A tyrosine near the end of a helix stands out from a mostly helical site that also presents exposed methionines, a histidine and several acidic side chains. The site belongs to the target, a co-chaperone DjlA N-terminal domain-containing protein from Bacteroidota, and the binder is a nanobody (VHH). All structures and outcomes here are computed, and no experiment supports them.

Target sequence: MKKMNKTEAGFHILTLLSLADGEIHTAETNVILEFLNDHFNDNIDLIKEQAFLRALPHEEYETHFMETVEHFYTVSTEDERHTITRFAMDVVMADESLGKHENTLITKLYDCWDIE

Starting nanobody: DVQLVESGGGLVQAGGSLRLSCAASGFTYSGYIDYWGRQAPGKGREWVSDINSSGSYAYYASSVKGRFTISRDNAKNTLYLQMNNLKPEDTALYYCVKIYTRNPLLVFVWGQGTQVTVSS

In silico complex, binder last:
């Protein structure tokens, strides 16, 4: 398996959190990428990463999310994790409707990154 | 139930200062993050600053860094935002959010906000 750089991992984390109707939409992923490019310097092939996530079976989303969150922890600083967490909160609270699935994922991220 | 009440807003001249408070009441929980947000008229909500439960880490939006200071008094269950060198663009409804766990999920509590108006 290819090791993800921080930008790729951030993209996977935020895209999986942004699933408003259970589908990945290009407009949402472009917003996520724009945010990541403002804060990180890694190269990312957006088409490749979107294709990967679209091919991922829905029952594997939580497992892949947790693996990616754990990986990001090992390659990031505390400030970088706060940056991702801040944007993640904006994403999940954008319509003031926090679904149980989204809440479950963000809760697991908080636990993994020891946010208190 | 936890309730949040903001205070300390008002009308102030550009360059002035205000100190906002957010008092929490009800059942007290170990929280993850407390933060201040703001919403200018006709605009979306903007994150301003947050602080972790122990107060060991604080973060600021670039637009307020160096001018605003977040703090908390856990004994009084109160969150503060010291705002210095205020600018007209800081005019907004300021609200606090407390985030804590009530296993297995996070709970978000929002205050109604306190208005800050900065005149030039």
């Amino acid at each position: 398996m290819k090791k993800m750089n921080k930008t790729e991992a951030g993209f996977h984390i935020l895209t999986l959190l942004s699933l408003a109707d259970g589908e990945i939409h290009t407009a949402e992923t472009n917003v996520i990428l724009e945010f990541l490019n403002d804060h990180f310097n890694d190269n990312i092939d957006l088409i490749k990463e979107q294709a990967f996530l679209r091919a991922l079976p829905h029952e594997e989303y939580e497992t892949h999310f947790m693996e990616t969150v754990e990986h990001f922890y090992t390659v990031s600083t505390e400030d970088e994790r706060h940056t991702i967490t801040r944007f993640a909160m904006d994403v999940v609270m954008a319509d003031e409707s926090l679904g149980k699935h989204e809440n479950t994922l963000i809760t697991k991220l908080y636990d993994c990154w020891d946010i208190e | 139930d936890v309730q949040l009440v903001e205070s300390g807003g008002g009308l102030v001249q550009a360059g002035g200062s205000l100190r906002l408070s957010c008092a929490a009441s009800g059942f007290t929980y170990s929280g993850y993050i407390d933060y201040w947000g703001r919403q200018a008229p006709g605009k979306g909500r903007e994150w301003v600053s947050d602080i972790n439960s122990s107060g060991s880490y604080a973060y600021y939006a670039s637009s307020v860094k160096g001018r605003f200071t977040i703090s908390r008094d856990n004994a009084k269950n109160t969150l503060y935002l010291q705002m210095n060198n205020l600018k007209p663009e800081d005019t907004a409804l300021y609200y606090c959010v407390k985030i804590y766990t009530r296993n297995p999920l996070l709970v978000f509590v929002w205050g109604q906000g306190t208005q800050v108006t900065v005149s030039s």

Residues are numbered sequentially along each chain, not by an antibody scheme. In the starting model, the binder's CDR3 lies against target residues from M89 to Y110, CDR2 meets target E78, D79 and H82, and CDR1 rests on the target's terminal I115 and E116. Each round makes one substitution in the running best nanobody.

Round 1 assesses L106Y in CDR3, and the predicted verdict is strongly detrimental. The leucine lies against target T107 and Y110, while its backbone hydrogen-bonds to target N103 and T107. The tyrosine variant cannot be placed reliably, suggesting that a rigid, hydroxyl-bearing ring fits this space poorly.

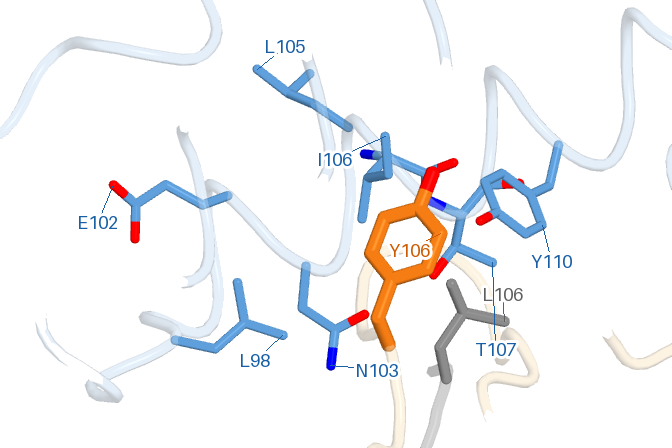
L106Y laid onto the earlier design's pose, with the old side chain gray, the new one orange and target residues, including N103, T107 and Y110, blue. These views use one predicted model apiece and draw its polar contacts as dashes; the description keeps to bonds found in a majority of the models.

In round 2, the effect of S53D in CDR2 is to reduce predicted target engagement relative to the running best. The serine only grazes target E116, and the variant has no dependable binding geometry. Repulsion between two carboxylates is a plausible cause.

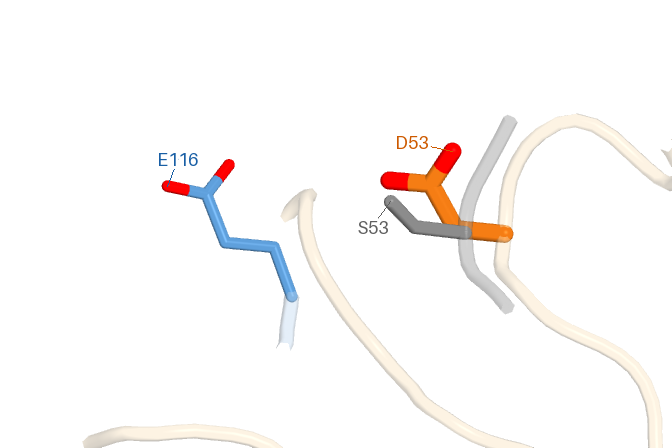
S53D beside target E116.

Predicted affinity after P104G, in round 3, is improved. Both residues merely brush target T107, so direct contacts do not explain the gain; removing the proline may let CDR3 settle more comfortably. P104G is carried forward.

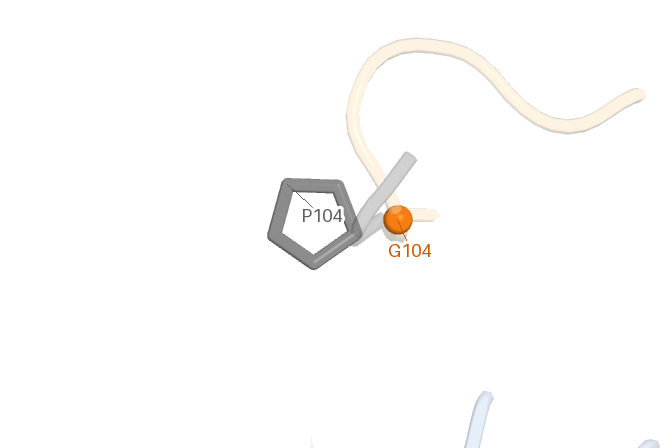
P104G, with no target residue near enough to be drawn.

The L106W variant of round 4 is predicted to be strongly detrimental. In the running best, the leucine nestles against target I106, T107 and Y110. With tryptophan, no credible complex emerges, probably because the indole is too bulky to fit without rearrangement.

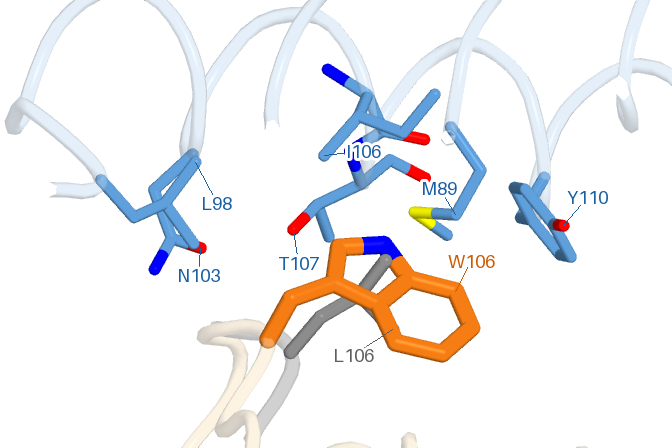
L106W with target M89, I106, T107 and Y110.

In round 5, F108Y in CDR3 sharply reduces modelled engagement relative to the running best. The phenylalanine sits on a nonpolar patch formed by target M89, M93 and L98. The variant's placement is uncertain, but the cost of burying an added hydroxyl there would account for the loss.

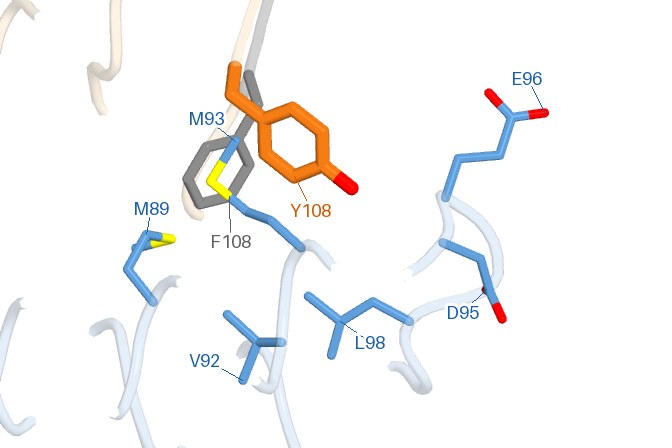
F108Y with target M89, M93 and L98.

Expected affinity after L106Q, in round 6, is greatly reduced. Glutamine is close to leucine in size, yet the model no longer settles on a bound arrangement. Its polar amide is presumably a poor replacement for hydrocarbon against target I106 and Y110.

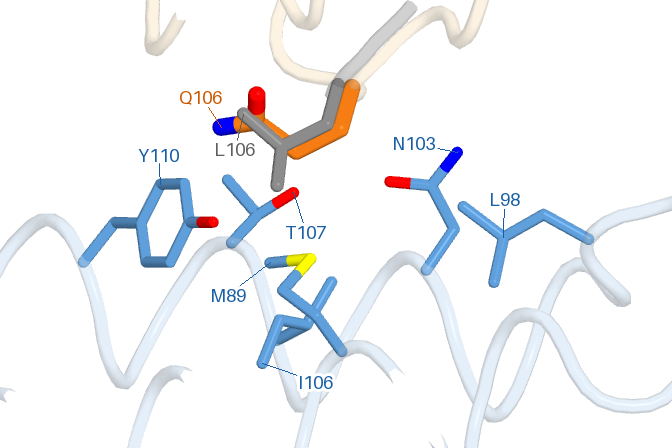
L106Q with target N103, I106, T107 and Y110.

Round 7 assesses Y59L in CDR2, and the computed verdict is strongly detrimental. The tyrosine hydrogen-bonds to target D79 and rests against both D79 and H82. Leucine offers neither a hydroxyl nor a flat ring, which may be why the variant lacks a trustworthy pose.

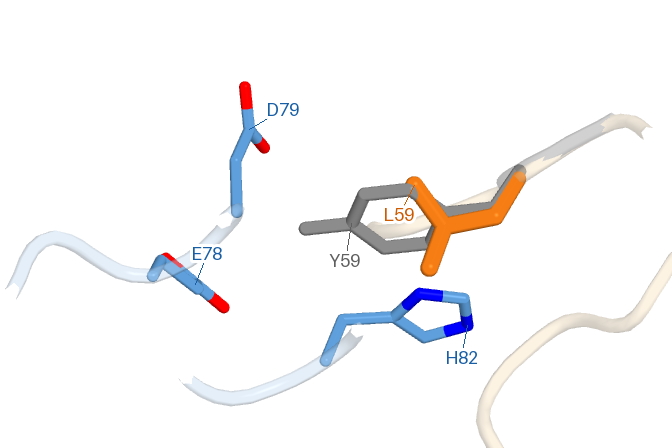
Y59L superimposed on the earlier design's pose, with target E78, D79 and H82.

In round 8, Y59H leaves predicted engagement far below that of the running best. Histidine keeps a ring and can form hydrogen bonds, but the complex is again poorly defined. The shorter side chain probably cannot reach target D79 while covering target H82.

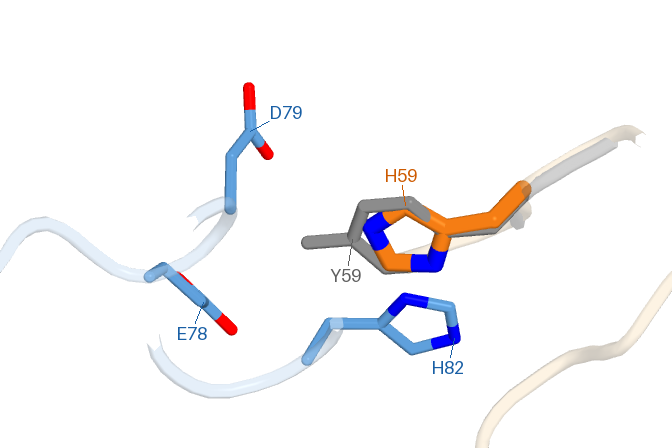
Y59H superimposed on the earlier design's pose, with target E78, D79 and H82.

Predicted affinity after L106V, in round 9, is reduced. Valine preserves the backbone hydrogen bonds to target N103 and T107 and the packing against I106 and T107, but loses target Y110. Binder I99 picks up contacts with target M89 and Y110, apparently without making up the difference. A smaller aliphatic residue thus seems to hold the pose while underfilling the space.

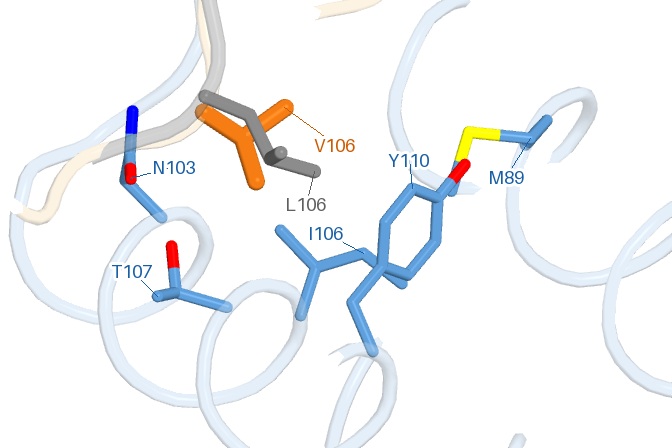
L106V with target N103, I106, T107 and Y110.

The G104N variant of round 10 is predicted to be inconsequential. Like glycine, asparagine makes only glancing contact with target T107, so its side chain seems to add little. Glycine is retained.

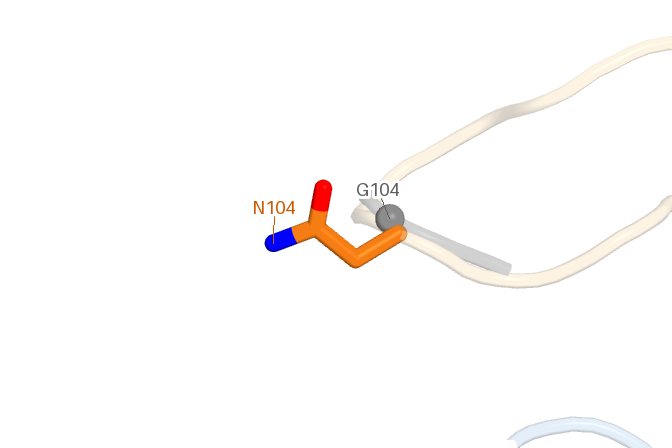
G104N, with no target residue within drawing range.

In round 11, G104D gives modelled engagement comparable to the running best. Contact with target T107 remains marginal, and glycine again stays. Since glycine, asparagine and aspartate perform alike, the earlier gain likely comes from losing proline's backbone constraint.

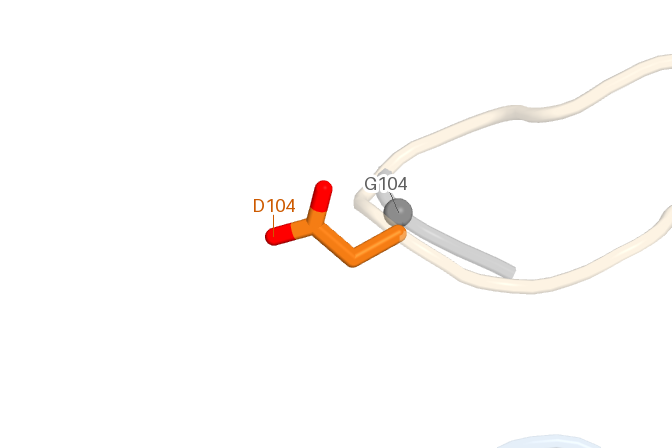
G104D, with no target residue close enough to appear.

Computed affinity after Y57K in CDR2, in round 12, is improved. The tyrosine leans on target E78 and hydrogen-bonds to it, whereas lysine forms a salt bridge with target D79. Elsewhere, binder Y35 comes into contact with target M93. A positive charge plausibly suits this acidic stretch of helix, and Y57K joins P104G in the running best.

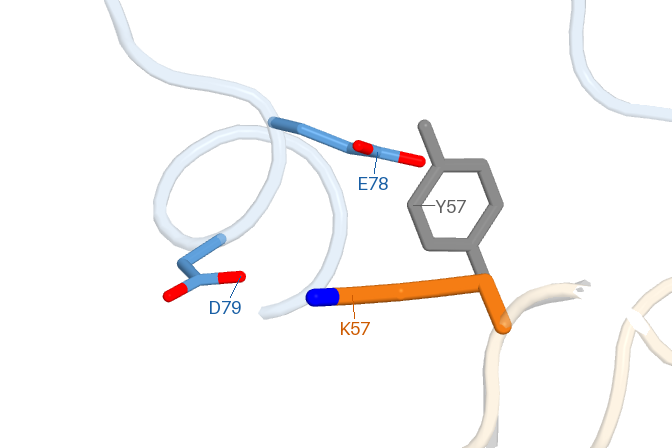
Y57K with target E78 and D79.

Round 13 assesses D50T in CDR2, and the predicted verdict is strongly detrimental. The aspartate sits against target H82 and hydrogen-bonds to it, while the threonine variant finds no reliable placement. A neutral, branched side chain probably lacks the reach or charge that makes the carboxylate a good partner for the imidazole.

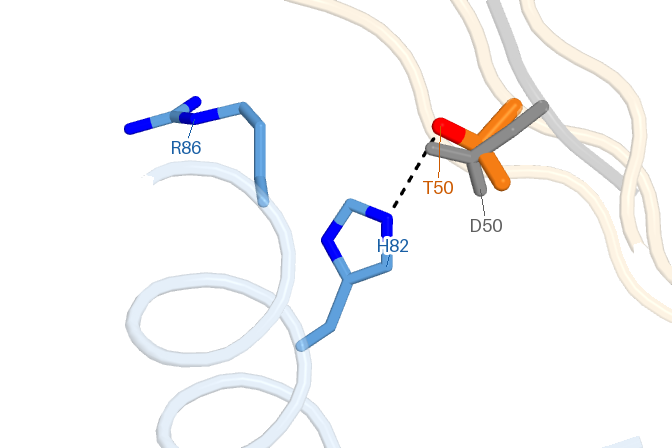
D50T with target H82 and R86.

In round 14, I33P in CDR1 improves predicted engagement relative to the running best. Isoleucine contacts target I115, and proline extends that contact to E116. Binder Y35 trades target M93 for M89 and gains a hydrogen bond to target Y110, which binder I99 now also touches. The benefit may therefore come partly from a reshaped loop that repositions nearby side chains. I33P is carried forward.

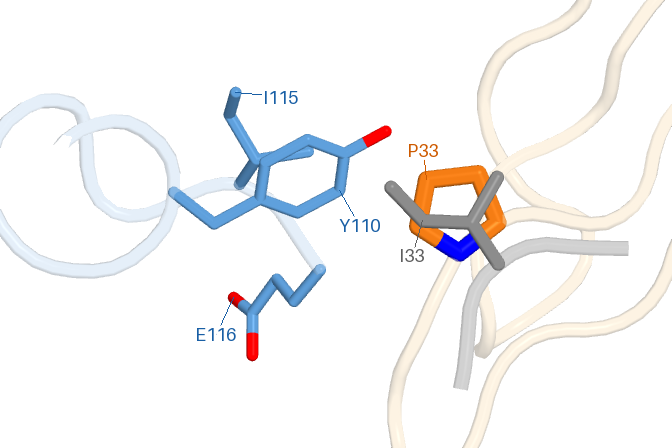
I33P with target Y110, I115 and E116.

Expected affinity after L106W, made on this updated background in round 15, is reduced. This time the variant can be placed: tryptophan keeps the leucine's packing partners and also reaches target M89 and V92, while binder I99 gains target M89. However, the backbone hydrogen bond to target N103 is lost, leaving the one to T107. The larger ring may gain its extra contact at the expense of loop geometry.

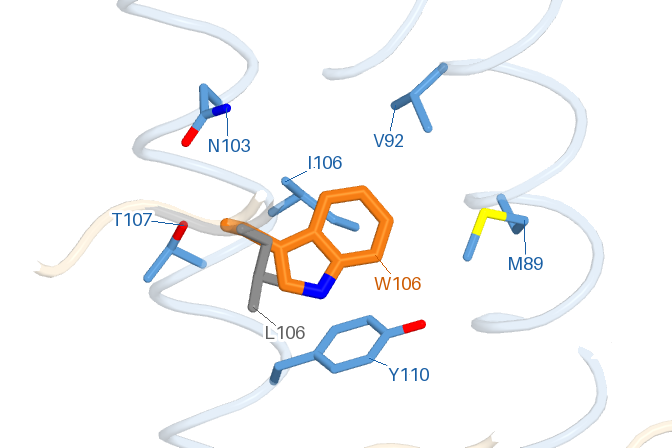
L106W with target M89, V92, N103, T107 and Y110.

The P33Y variant of round 16 is predicted to be detrimental. Tyrosine retains target I115 and E116 and adds H82. Binder R45 also gains a salt bridge to target E96, binder W110 touches the same glutamate, and binder F108 reaches target L98. These added contacts do not explain the decline, which may reflect the loss of a CDR1 shape that proline supports.

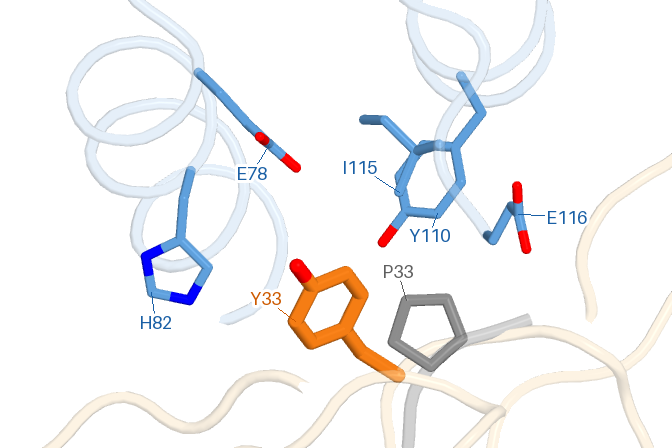
P33Y with target H82, I115 and E116.

The best design of the series is I33P+Y57K+P104G. It is predicted to engage the target far better than the starting nanobody, although its modelled interface is only moderately confident.

Final nanobody: DVQLVESGGGLVQAGGSLRLSCAASGFTYSGYPDYWGRQAPGKGREWVSDINSSGSKAYYASSVKGRFTISRDNAKNTLYLQMNNLKPEDTALYYCVKIYTRNGLLVFVWGQGTQVTVSS

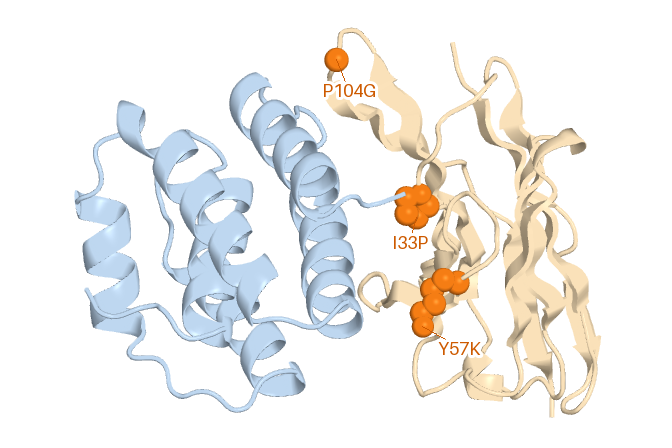
The whole final complex, with the target pale blue, the binder pale orange and the side chains that differ from the start as orange spheres.

The predictions favor a binder that covers the target's nonpolar surface with closely fitted side chains. At binder position 106 they prefer leucine, lying against target I106, T107 and Y110 with its backbone bonded to N103 and T107. At binder position 108 they prefer phenylalanine over target M89 and M93. On the polar side, they favor binder D50 and Y59 as hydrogen-bond partners for target H82 and D79, respectively. Lysine is preferred to tyrosine at binder position 57, near the acidic pair, although its salt bridge is not evident in the final model.

Loop shape also appears to matter, with proline favored at binder position 33 and glycine, asparagine or aspartate favored over proline at 104. On the binder, the predictions argue against aromatic, polar or shorter residues at 106, a hydroxyl on the ring at 108, shorter replacements at 50 or 59, and an acid at 53 near target E116. Additional contacts alone do not ensure a better predicted interface.